# Fitting a minibinder to a four-helix bundle

A phenylalanine stands out near one end of this binding site, on a helical face where leucine, valine and alanine lie among lysines and an arginine. The target is a four-helix bundle protein from Robertkochia, possibly a single domain of it, and the binder is a 69-residue minibinder.

Target sequence: MNHLEIKSFEFSLNIVKFCKGLATEQKEYIISKQLLKSGTAIGANYREAAYAESRADFIHKMCISQKECNETIYWLDILQRSNDYDEEFQKQLKEEATVLMKLISKTILTAKRNRKAQKI

Starting binder: GESSSELVEWLIQQLENAVKEYRKKGKNNDEIFEKLMEDLFEILESFETLSPKDINEFFKRLKDFLKRI

Modelled complex:
């Protein structure tokens, strides 16, 4: 079973749960909307990469997932400095997003190396 | 397969119908987002029996849905 598939799915569920609390309990709608979109897009774009038509297409779709992960970390960083809602859950989400970023980045680097080796 | 895809389509349709009803009741966009998050969370609580494939398909369709609201 693929670690990235499992972790990106678990992260999406945690993002929805956190954004629900942020919206309903804190009436915070700006960052929660951004987090919902970017945080759940990580797994969605990773899943799209599984149907890639080529290695180049796979790399492009994984780069989209990477960009969504980076945006998610950005919003979590802003939230951490502006809102103390559920600070432990915020920390958990940041740790999970950081792990996802490392896995996605490694996957992209491996795919780029294999594409180069195949051309040789 | 097809029955799993039909479930995801049905779930997304429930969210679309809910948003239409919230707008009909005169809720503003922030109120709609709040109610939508409650609806979405209830759907996800039922996901314990769904495959990772179905859940990823749901999030793919959810992304498109969120662009419209």
């Amino acid at each position: 079973m693929n670690h990235l598939e499992i972790k990106s799915f678990e992260f999406s569920l945690n993002i929805v749960k956190f954004c629900k609390g942020l919206a309903t309990e804190q009436k915070e709608y700006i960052i929660s909307k951004q987090l919902l979109k970017s945080g759940t897009a990580i797994g969605a774009n990773y899943r799209e990469a599984a149907y890639a038509e080529s290695r180049a297409d796979f790399i492009h779709k994984m780069c989209i997932s990477q960009k969504e992960c980076n945006e998610t970390i950005y919003w979590l960083d802003i939230l951490q400095r502006s809102n103390d809602y559920d600070e432990e859950f915020q920390k958990q989400l940041k740790e999970e997003a950081t792990v996802l970023m490392k896995l996605i980045s490694k996957t992209i680097l491996t795919a780029k190396r294999n594409r180069k080796a195949q051309k040789i | 397969g097809e029955s799993s895809s039909e479930l995801v389509e049905w779930l997304i349709q429930q969210l679309e119908n809910a948003v239409k009803e919230y707008r009909k009741k005169g809720k503003n966009n922030d109120e709609i987002f709040e109610k939508l998050m409650e609806d979405l969370f209830e759907i996800l609580e039922s996901f314990e029996t769904l495959s990772p494939k179905d859940i990823n398909e749901f999030f793919k369709r959810l992304k498109d849905f969120l662009k419209r609201i």

All structures and effects described here come from comparing computed models, and none has been measured. Each design is compared with the baseline, the best design up to that point. Changes always refer to the binder, whose second and third helices face the target.

## Along the third helix

The first design is D30Q/I55L/L66F. At the start, binder D30 rests against target Y29, I55 against target F9, and L66 against target L36 and K37. These changes are predicted to weaken binding. The model cannot place the variant with confidence, so no contacts explain the loss and no single change can be blamed.

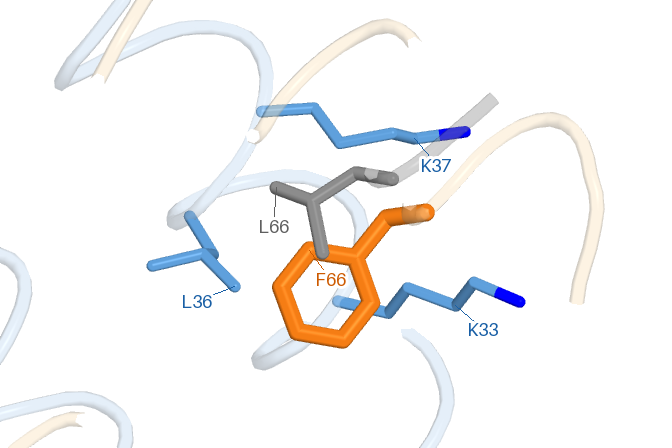
L66F near target K33, L36 and K37, with the old side chain gray, the new one orange and target residues blue. In every panel, a dashed line is a polar contact in that particular model; the description keeps to bonds found in a majority of the models.

K63Q replaces a lysine that touches target A41. If tested, it should come out ahead of the baseline, and it is carried forward. The glutamine retains A41, lies against target K37, and hydrogen-bonds to the K37 backbone and to target T40. A neutral amide probably suits this spot because it can pair with polar groups without bringing positive charge near K37.

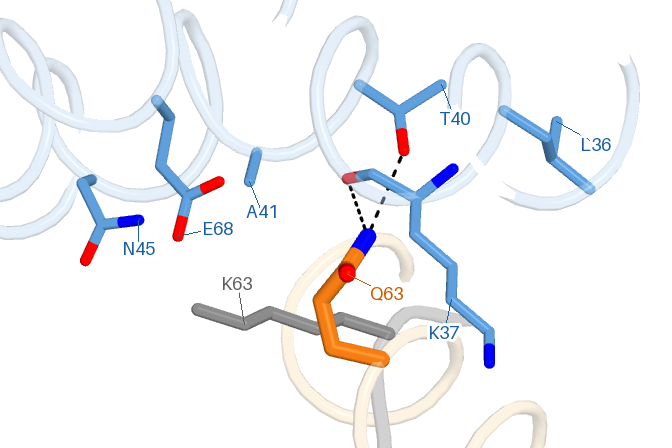
K63Q among target K37, T40 and A41.

In K24E/K53S/N56L, binder K24 has no lasting target contact, K53 meets target Y51, and N56 meets target A44 and R47. This variant is a stronger predicted binder and becomes the baseline. E24 remains out of contact, S53 hydrogen-bonds to R47 through backbone and side chain, and L56 packs against target F9, G43 and R47. Binder E57 also gains a salt bridge to R47. Polar partners for the arginine and nonpolar packing beside it plausibly help, though their shares cannot be separated.

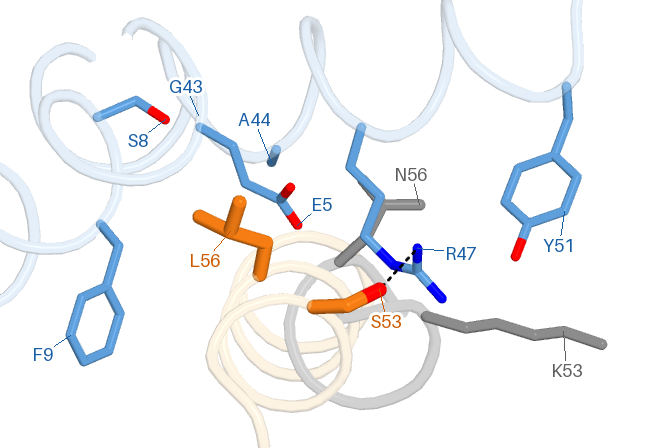
N56L and K53S near target F9, G43, R47 and Y51.

F41Y/P52I alters a phenylalanine lying on target K17 and K20 and a proline touching target M1 and F9. The predicted effect is favorable, and both changes are retained. Y41 keeps the same partners, while I52 settles against target E5, I6 and F9. Isoleucine may cover this end of the target helix better than proline, but its effect is not isolated.

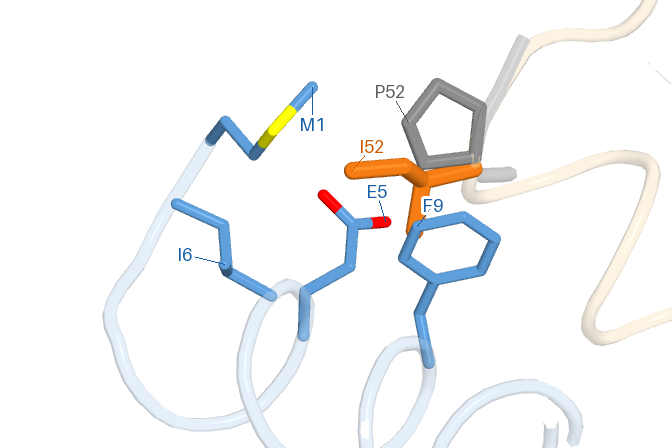
P52I beside target M1, E5, I6 and F9.

## The middle of the interface and its flanks

Y41F/K60R removes the hydroxyl from the ring on target K17 and K20, and replaces a lysine that touches target A44 and forms a salt bridge with target E48. Introducing the pair lowers predicted affinity, so the baseline stands. Both new residues keep their predecessors' partners, although binder L40 loses target L36. The tyrosine hydroxyl may suit its lysine neighbors, or arginine may fit less well; the contacts do not decide.

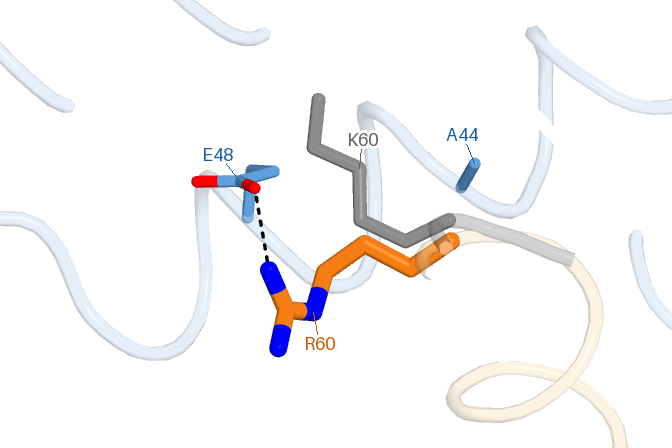
K60R beside target A44 and E48.

L40V/L66K changes two leucines, the first lying on target V16 and L36, the second on target L36 and K37. The pair is predicted to weaken binding severely, and is dropped. No reliable arrangement of the complex emerges. Shortening one leucine and putting a positive charge beside K37 could each disturb the packing around L36.

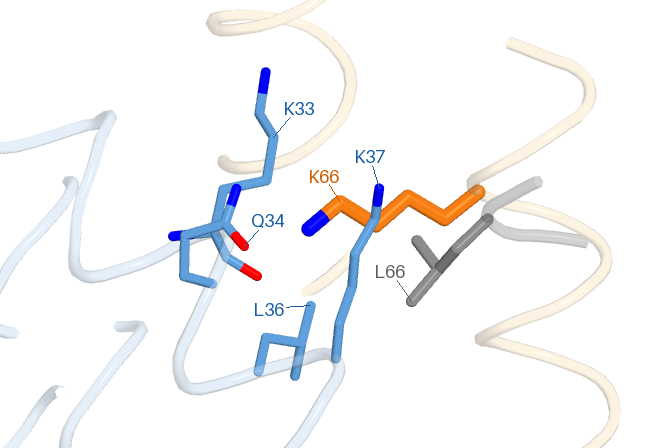
L66K near target K33, L36 and K37, with the variant laid onto the earlier design's pose.

L44V/K60G shortens the leucine on target L13 and V16 and removes the lysine paired with target E48. In a test, this design would be expected to beat the baseline, which it now replaces. V44 keeps both partners, G60 only grazes target A44, and binder E45 gains a salt bridge to target K17. Smaller side chains may let the helices seat better, and the E48 bridge appears dispensable.

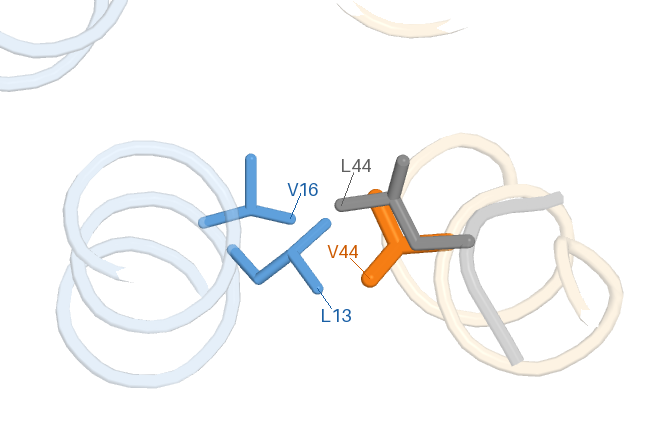
L44V against target L13 and V16.

L66I, made alone, changes the branching of the residue on target L36 and K37. The variant is a weaker predicted binder and is set aside. Isoleucine touches the same residues, so the contacts leave the loss unexplained. Branching nearer the backbone may fit this surface, or the binder's helix, less comfortably.

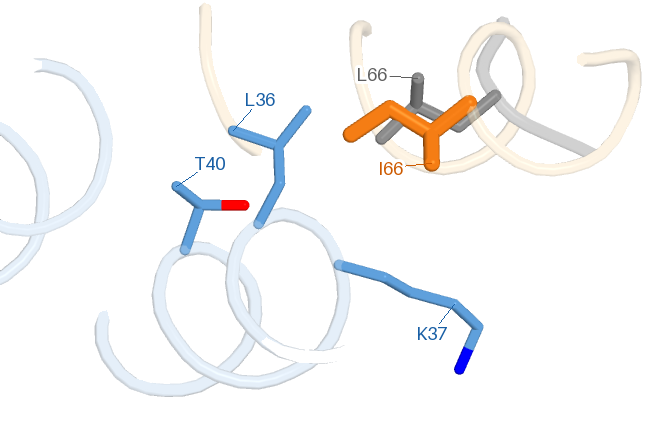
L66I near target L36, K37 and T40.

## Around target F9 and L13

F59L replaces a ring that spans target S12, L13, V16 and T40. Its computed effect is unfavorable, and the phenylalanine stays. Leucine reaches only S12; elsewhere, binder L56 picks up target E5 and binder E57 loses its bridge to target R47. This patch apparently needs a broad side chain to fill it.

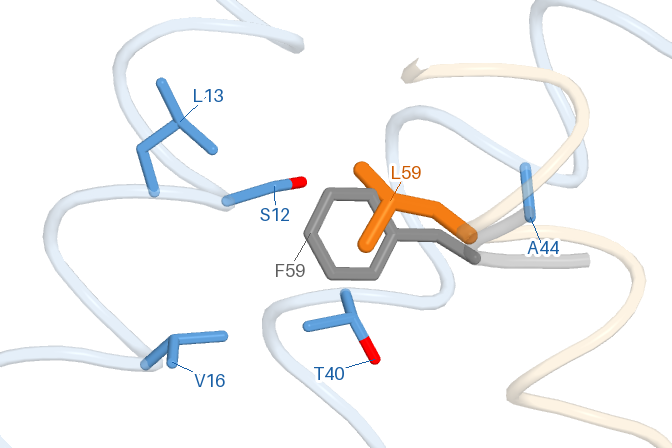
F59L among target S12, L13, V16 and T40.

W10K/I55A changes a first-helix tryptophan with no steady hold on the target and an isoleucine touching target F9. Introducing them raises predicted affinity, giving a new baseline. K10 stays out of contact and A55 still meets F9, while binder E45 loses its bridge to target K17. The contacts offer no clear explanation, although alanine favors helices and may leave F9 more room.

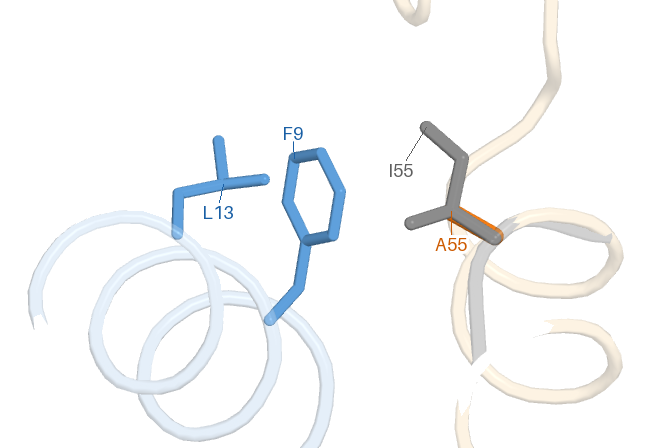
I55A beside target F9 and L13.

Q13S/K67D alters two binder residues that make no consistent target contact. The pair is predicted to leave binding much as it is, and is not adopted. S13 remains uninvolved, while D67 forms a salt bridge with target K37. Such a bridge at the rim may gain little over solvation by water.

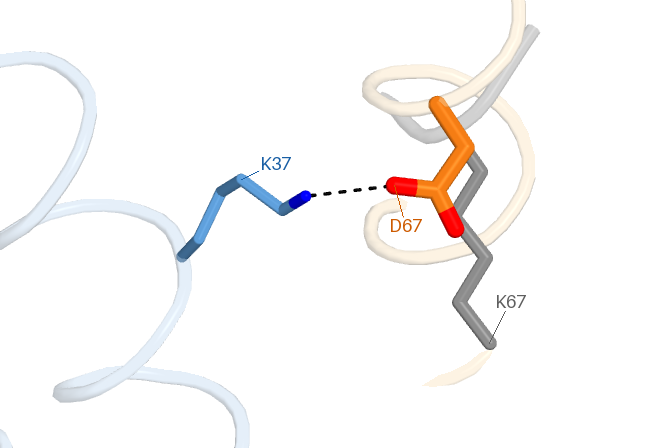
K67D beside target K37.

I52V/F59M changes the isoleucine on target E5, I6 and F9 and the ring on target S12, L13, V16 and T40. If tested, it should fall far behind the baseline, and it is discarded. V52 touches only target M1, and M59 only F9 and S12. Other contacts shift, and binder S53 loses its hydrogen bonds to target R47. The loss of L13, V16 and T40 echoes F59L, again suggesting a need for the ring, though the shorter valine may contribute.

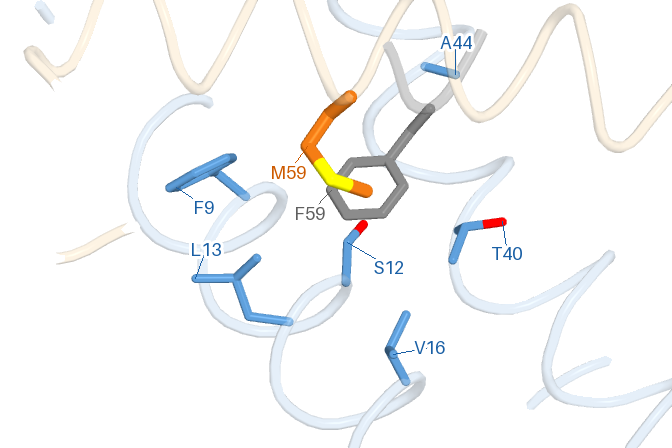
F59M among target F9, S12, L13, V16 and T40.

## The target loop and neighboring helices

In D30N/E48D, binder D30 leans on target Y29 and binder E48 has no regular partner. The variant is predicted to bind about as well as the baseline, which is kept. N30 still meets Y29 and D48 stays out of contact, suggesting that this packing does not require a charge.

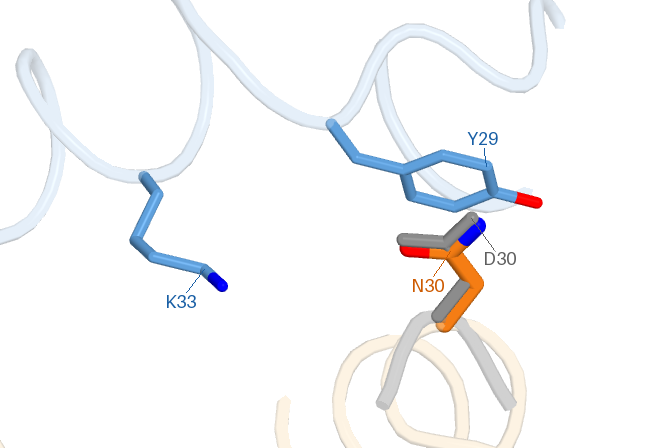
D30N near target Y29 and K33.

K67D is next made alone, replacing the lysine that lacks a stable target contact. It has essentially no predicted effect and is not kept. The salt bridge to target K37 forms again, supporting the inference that it adds little.

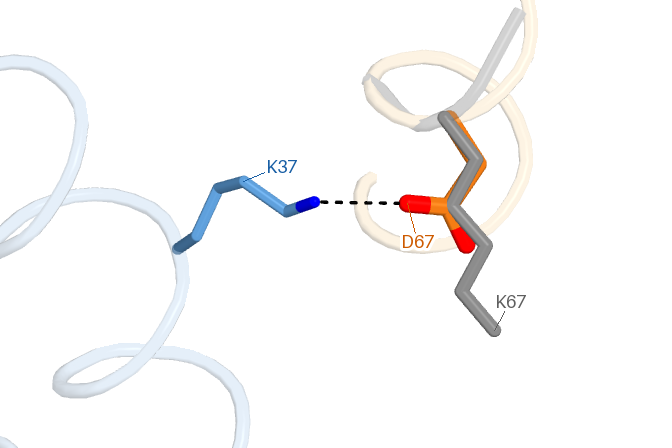
K67D and target K37.

M37V/K67D combines that change with replacement of the methionine spanning target V16, C19, K20 and L36. Introducing both leaves predicted affinity about unchanged, and the baseline holds. D67 bridges to target K37, while V37 retains only C19 and K20. A smaller nonpolar residue thus seems tolerable in this setting.

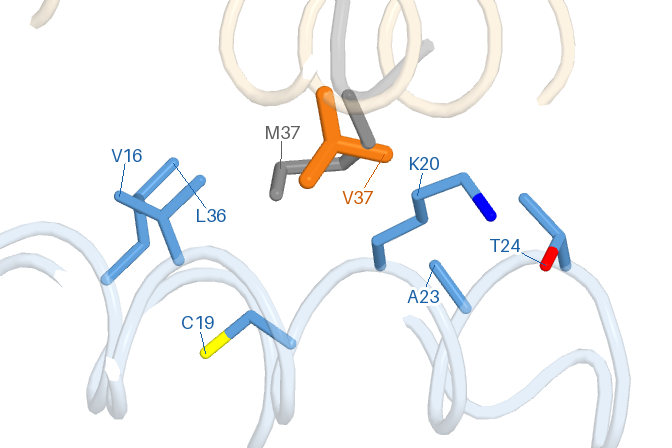
M37V among target V16, C19, K20 and L36.

D30A/M37E changes the aspartate on target Y29 and the same methionine. Together they are predicted to weaken binding sharply, and neither is kept. The model finds no dependable placement. Burying a carboxylate among target V16, C19 and L36 is a plausible cause, but D30A may share responsibility.

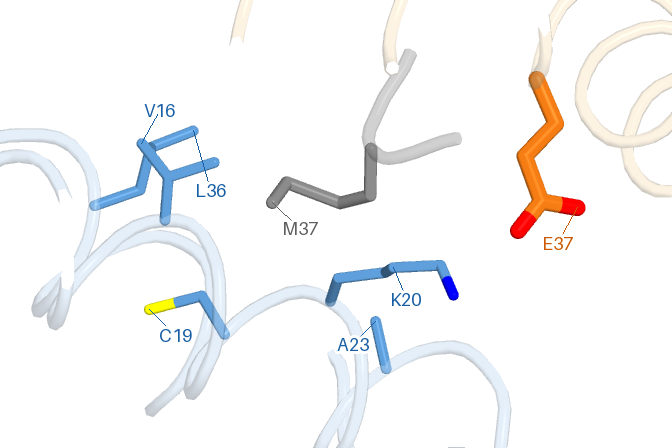
M37E among target V16, C19, K20 and L36, with the variant laid onto the earlier design's pose.

D30N/M37V/L66I combines changes at the contacts with target Y29, the V16 patch, and the L36 and K37 surface. This variant is a far weaker predicted binder and is set aside. N30 adds a hydrogen bond to target K33, but V37 holds only target K20 and I66 moves to target T40. At the far end, binder S53 loses its hydrogen bonds to target R47. Giving up L36 at both positions 37 and 66 may shift the whole binder, so changes tolerated elsewhere need not be tolerated together.

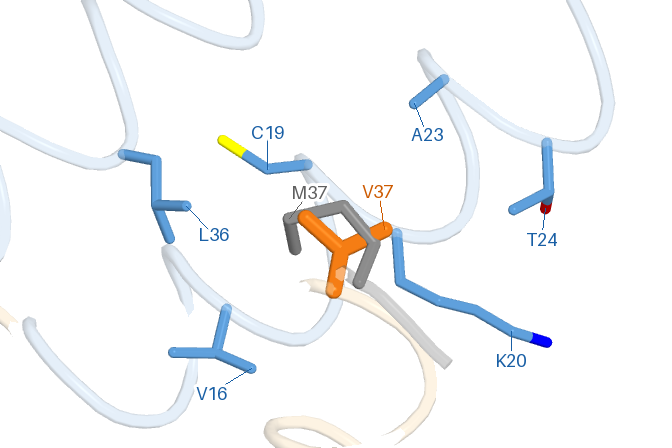
M37V near target V16, C19, K20, A23 and L36.

## What the target asks of a binder

The best design is the baseline reached with W10K/I55A, which also carries K24E, F41Y, L44V, P52I, K53S, N56L, K60G and K63Q. Its interface is modelled with confidence, and it is predicted to bind far better than the starting design.

Best binder: GESSSELVEKLIQQLENAVKEYREKGKNNDEIFEKLMEDLYEIVESFETLSISDALEFFGRLQDFLKRI

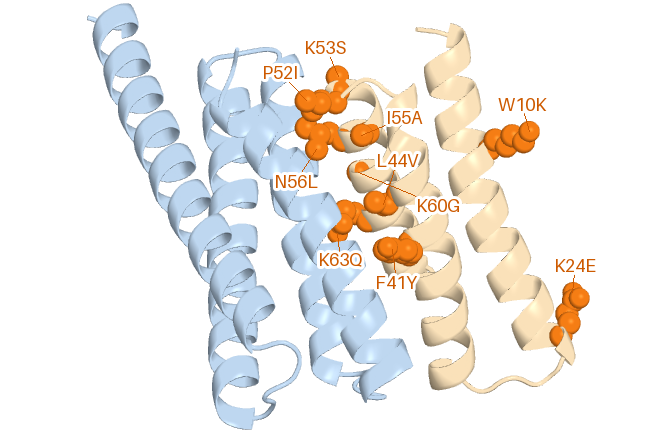
The whole final complex, with the target pale blue, the binder pale orange and side chains that differ from the start as orange spheres.

The predictions favor a nonpolar center, with binder F59 spanning target S12, L13, V16 and T40, and binder F33, M37, L40 and L66 gathered around target L36. Binder V44 suffices against target L13 and V16, and binder Y41 lies along target K17 and K20. Around target F9, the favored set is binder I52, A55 and L56, although each arrived with other changes.

Among polar contacts, the best supported is binder Q63, a neutral amide bonding to target T40 and the K37 backbone. Binder S53 and E57 supply a hydroxyl and a carboxylate for target R47, whereas salt bridges from binder positions 60 and 67 appear optional. The predictions argue against replacing the ring at 59 with leucine or methionine, exchanging the leucine at 66, and, less certainly, placing charge at 37 or trimming several contacts with target L36 at once.